# A nanobody against Lachnospiraceae FlgN

An aspartate stands out at this site on FlgN from Lachnospiraceae, placing a negative charge on a helical face otherwise rich in leucine, isoleucine and valine. The binder is a 118-residue nanobody (VHH), numbered sequentially along its chain and not by an antibody scheme. All structures and binding effects here are computed, not measured.

Target sequence: MENREEFLTEVLRRVQRNYVHMVEIERLTKDMGASLSRNDRESVELLLKMRGEEMDQAGEVRQEIRTILEAVDEEERKKFRSWLNGENTYEPDSFEARKITELSKQTQQVLNRTISLDKVLNSKVAGKESYYQATS

Starting nanobody: QVQLVESGGGLVQPGGSLRLSCAASGFMFRGYRMIWVRQAPGKGPEWIAYIDGSETIYRDDSTKGRFTISRDNAKNTLYLQMTSLKPEDTALYYCARAPLPGYSIDYRGPGTQVTVSS

That aspartate is the target's D118, which meets the nanobody's Y32 and R97 in the starting model. Each mutant is made from and compared with the current lead, initially the starting design.

## CDR3 and the hydrophobic patch

The mutation modeled first is L100R in CDR3, and it appears to impair binding severely. L100 rests against the target's L111, T114 and I115, whereas the mutant has no reliable bound pose. A charged side chain probably fits poorly on this largely nonpolar surface.

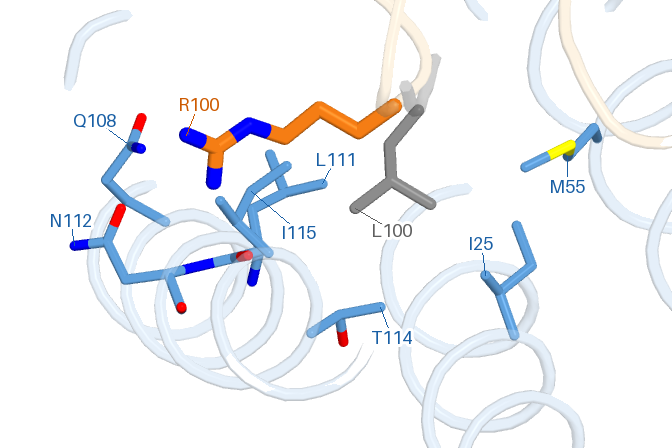
L100R laid onto the earlier design's pose, with the old side chain gray, the new one orange and target residues, including L111, T114 and I115, blue. Only one of the repeated predictions is pictured each time, with dashes for its possible hydrogen bonds; the text counts only contacts that most of the models share.

Taken on its own, G102E is predicted to disfavor binding strongly. This CDR3 glycine only grazes the target's R62. Although glutamate could in principle pair with that arginine, the mutant cannot be placed with confidence. The loop may need glycine's small size or backbone freedom.

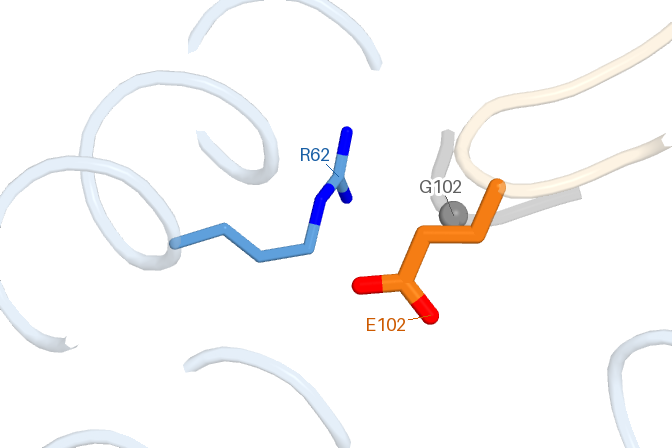
G102E beside the target's R62.

Under Y103F, predicted affinity goes down. Y103 in CDR3 lies against the target's I115, and removing its hydroxyl leaves the pose uncertain. The tyrosine has no modeled hydrogen bond to the target, so the contacts do not explain the loss.

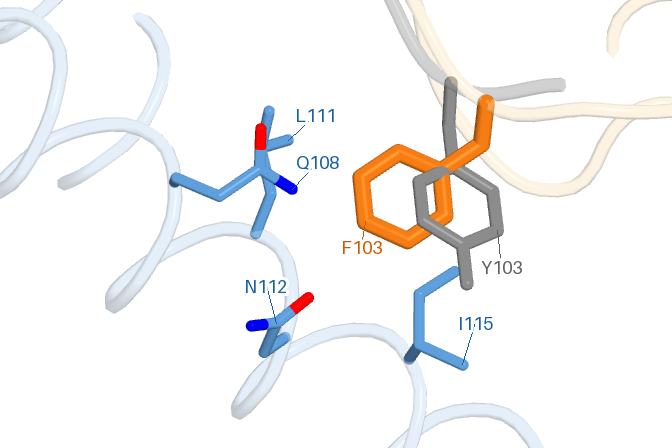
Y103F with the target's Q108, L111, N112 and I115.

For binding, P99R together with P101T is predicted to be very harmful. In the lead, P99 touches the target's I115 and P101 nestles among its M22, I25, M55 and A58. No dependable complex emerges for the mutant. Lost nonpolar packing and a looser CDR3 are plausible causes, but neither mutation can be blamed alone.

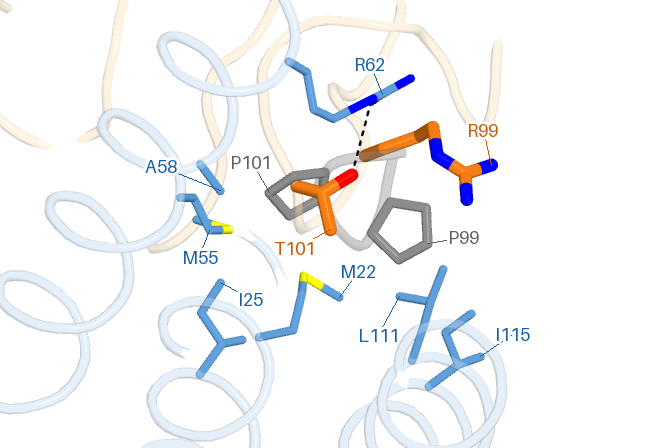
P99R and P101T with target residues including M22, I25, M55, A58 and I115.

## The acidic edges and the CDR3 flanks

D52S in CDR2 is evaluated for its effect on binding, and the computed call is favorable. D52 presses against the target's D56, putting two negative charges together, while serine forms a hydrogen bond to the same residue. Exchanging repulsion for a polar contact likely explains the gain. This mutant becomes the current lead.

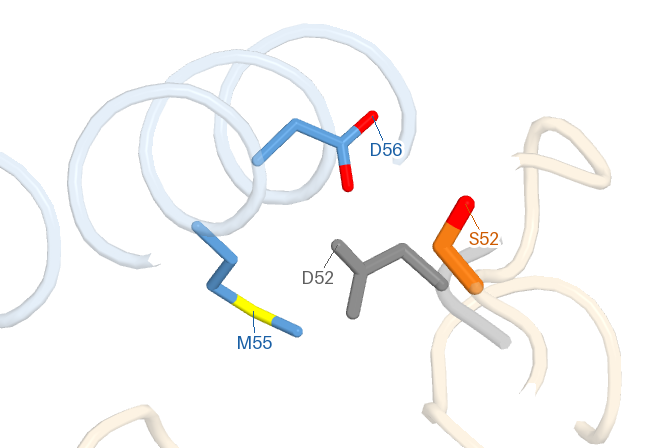
D52S with the target's M55 and D56.

What is modeled next is P99G, and it appears to impair binding. In this lead, P99 only brushes the target's M55 and D118, and glycine keeps no stable contact. Elsewhere, the nanobody's S52 and S54 lose their hydrogen bonds to target D56, its R33 gains a salt bridge there, and its L100 trades target L111 for M55. These scattered changes suggest that the proline holds CDR3 in shape.

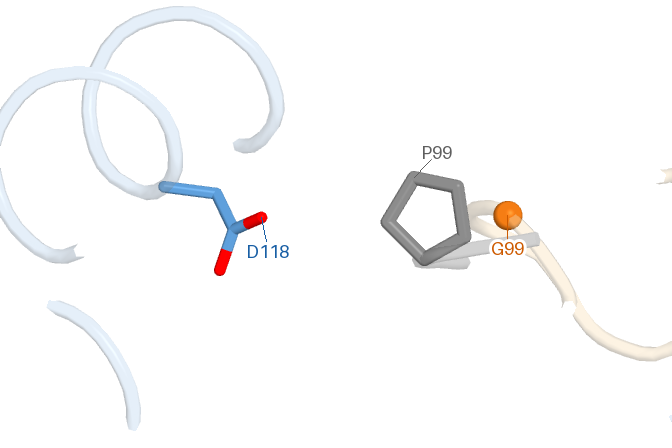
P99G near the target's D118.

By itself, R30D in CDR1 is expected to disfavor binding strongly. R30 forms a salt bridge with the target's E45 and lies along its L48. Aspartate loses the bridge and scarcely reaches the leucine, and its charge is probably unwelcome near the glutamate.

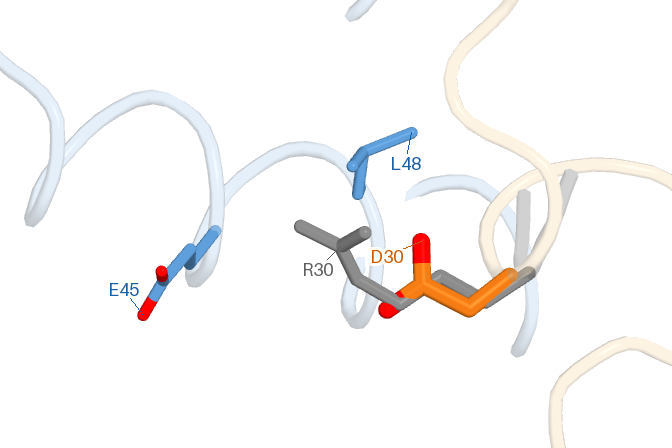
R30D with the target's E45 and L48.

Under Y103L, predicted affinity holds about steady. Leucine covers the target's L111 and I115, as tyrosine does in the current lead, so neither the ring nor the hydroxyl seems essential. That leaves the earlier phenylalanine result unexplained. The lead keeps Y103.

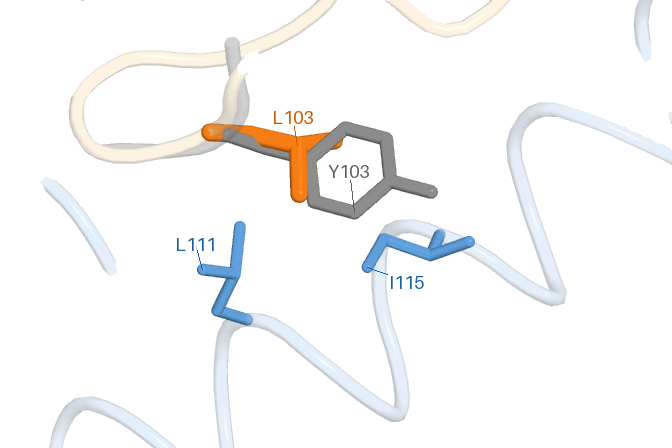
Y103L with the target's L111 and I115.

## Around the target's D118

For binding, the CDR3 pair R97Y and G102K is computed to be very harmful. R97 forms a salt bridge with the target's D118 and a hydrogen bond with its N122, and tyrosine keeps only the latter. K102 settles against target L111, which the nanobody's Y103 no longer covers, and S52 loses its bond to target D56. The missing salt bridge is a likely contributor, though the two mutations are not separated here.

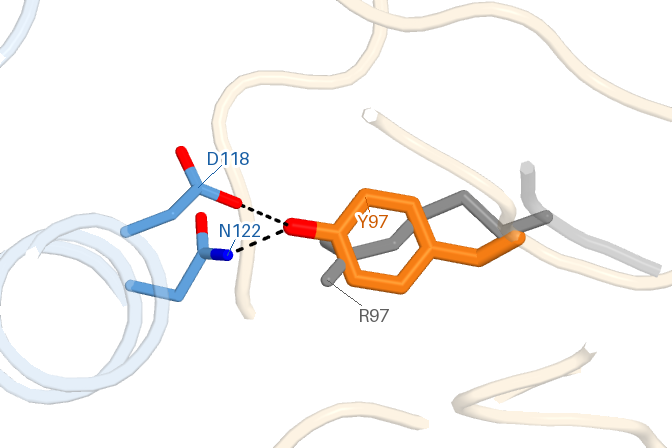
R97Y with the target's D118 and N122.

R97L is evaluated alone, and the predicted effect is strongly unfavorable. Leucine can reproduce neither the salt bridge to target D118 nor the hydrogen bond to target N122, and the mutant finds no convincing pose. This supports the inference that the position needs a positive, hydrogen-bonding side chain.

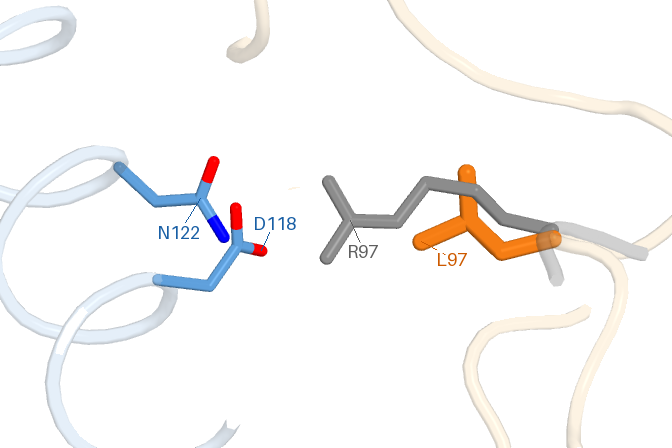
R97L laid onto the earlier design's pose, with the target's D118 and N122.

The mutation modeled in this case is Y32S in CDR1, and it appears to weaken binding greatly. Y32 leans on the target's D118 and hydrogen-bonds to both D118 and N122. With serine, the nanobody's placement becomes uncertain. Serine has a hydroxyl too, but is probably too short to deliver it to these partners.

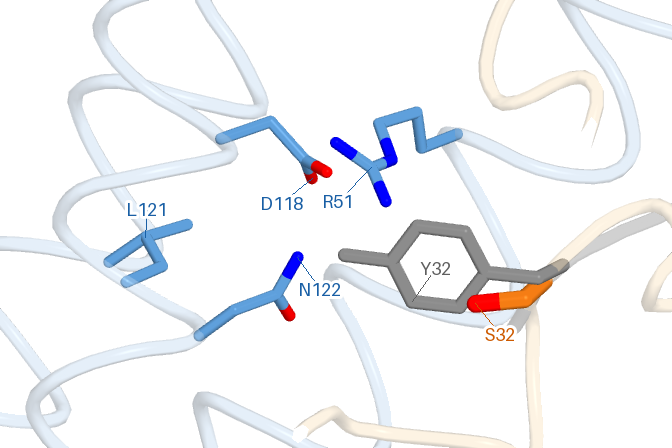
Y32S with the target's R51, D118, L121 and N122.

## The nonpolar surfaces and the CDR2 rim

Taken together, M28R in CDR1 and P101L in CDR3 are predicted to disfavor binding strongly. M28 sits among the target's V44, L48, L121, V125 and Y132, while P101 occupies the patch around target M22 and I25. The mutant yields no trustworthy pose. Arginine may bury a charge and leucine may fit poorly in proline's place, but their shares are unknown.

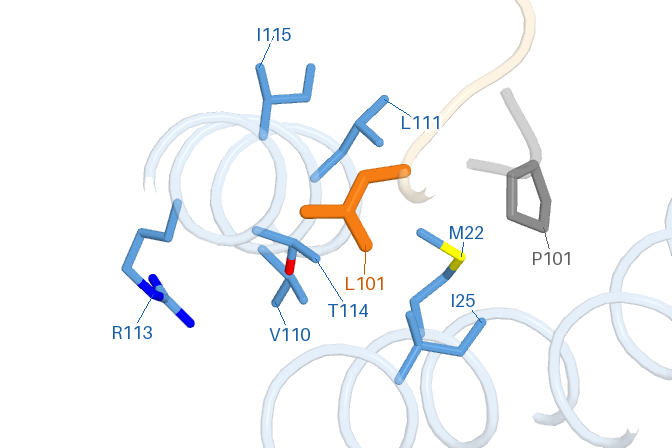
P101L laid onto the earlier design's pose, with target residues including M22, I25, L111 and T114.

Under E55G and T56K in CDR2, predicted affinity goes up. Nanobody position 55 has no lasting target contact before or after. T56 only skims the target's D56, whereas K56 reaches a salt bridge with its E60. Both mutations make the loop more positive beside an acidic surface, so either or both may help. Both join D52S in the current lead.

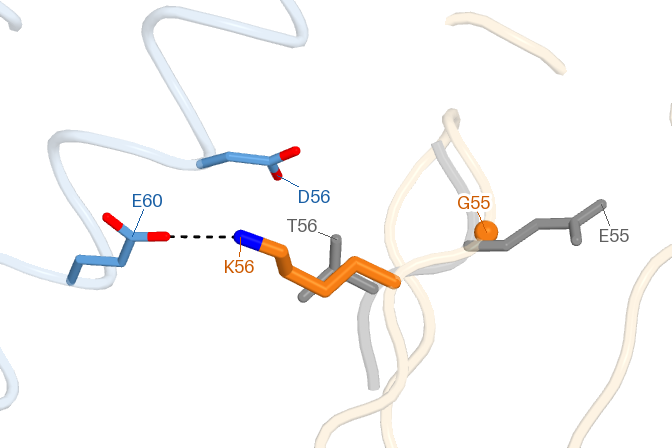
E55G and T56K with the target's D56 and E60.

## The polar center and the adjoining CDR3 residues

For binding, Y32F is predicted to be very harmful. In this lead, Y32 hydrogen-bonds to the target's R51, D118 and N122. Phenylalanine loses these bonds and lies against target L48 as the pose shifts, and the nanobody's M28 moves from target L121 and V125 to R41 and E45. Together with Y32S, this suggests that the site needs both the hydroxyl and the ring that positions it.

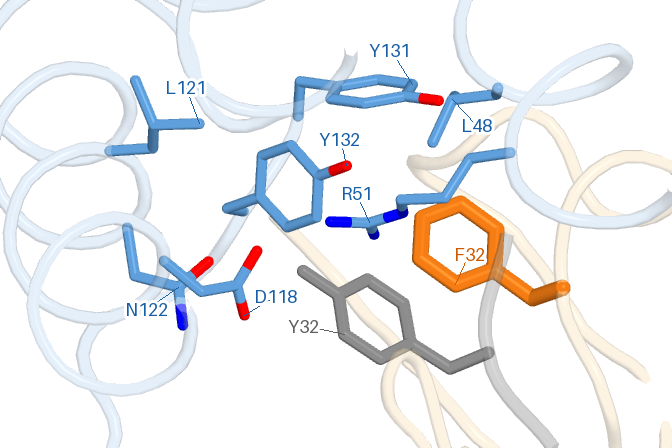
Y32F with target residues including L48, R51, D118 and N122.

A98L in CDR3 is evaluated for its effect on binding, and the computed call is favorable. Neither alanine nor leucine touches the target consistently, so the contacts offer no explanation. The larger side chain might support the loop from within. A98L is carried into the current lead.

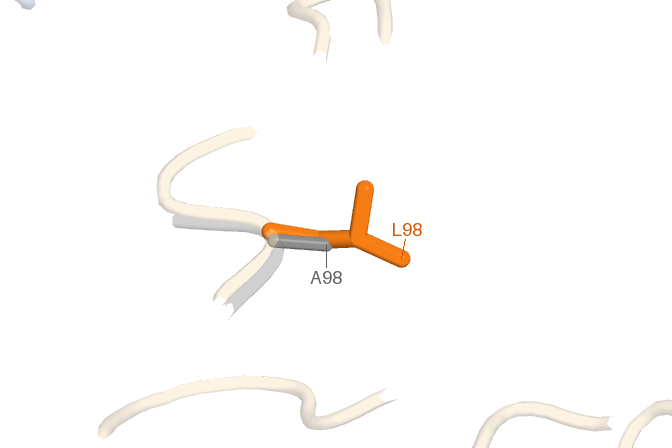
A98L, with no target residue close enough to be drawn.

What is modeled here is P101V, and it appears to impair binding severely. Valine keeps proline's contact with the target's M22 but exchanges I25, M55 and A58 for R62 and L111. The nanobody's R97 also loses its bonds to target D118 and N122. Nonpolar character alone seems insufficient, perhaps because proline's ring also sets the shape of the loop.

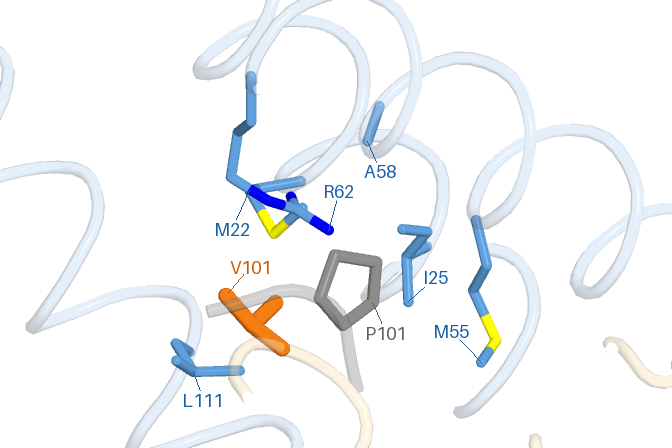
P101V with the target's M22, I25, M55, A58, R62 and L111.

## The interface as a whole

The best design carries D52S, E55G, T56K and A98L, and is predicted to bind far better than the start.

Final sequence: QVQLVESGGGLVQPGGSLRLSCAASGFMFRGYRMIWVRQAPGKGPEWIAYISGSGKIYRDDSTKGRFTISRDNAKNTLYLQMTSLKPEDTALYYCARLPLPGYSIDYRGPGTQVTVSS

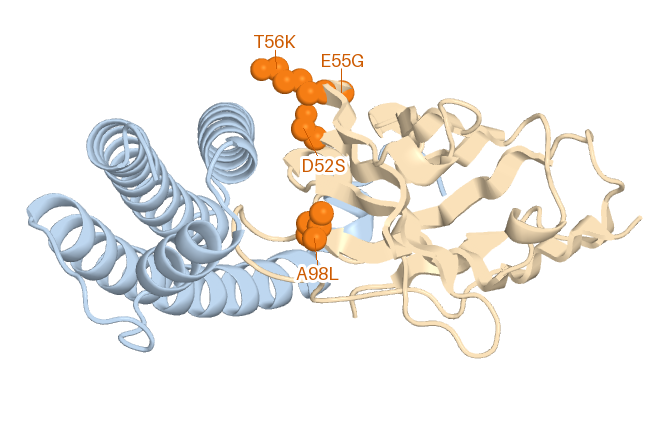
The whole final complex, with the target pale blue, the nanobody pale orange and side chains that differ from the start as orange spheres.

The predictions favor a binder that meets the target's D118 and N122 with tyrosine at position 32 and arginine at 97. On either side, they favor nonpolar packing: M28 against the target's L48, L121 and V125, L100 against its L111 and I115, and P101 against its M22, I25, M55 and A58. In CDR3, they also prefer leucine at 98, proline at 99 and glycine at 102, possibly for loop shape. Position 103 accepts tyrosine or leucine, though phenylalanine fares worse.

At the acidic edges, the models favor positive or neutral polar side chains, with R30 facing the target's E45, S52 and S54 facing its D56, and K56, tested only alongside G55, facing its E60. They argue against placing acidic residues beside those carboxylates, putting charge into the hydrophobic patch, replacing the CDR3 prolines, or removing the polar groups that reach the target's D118.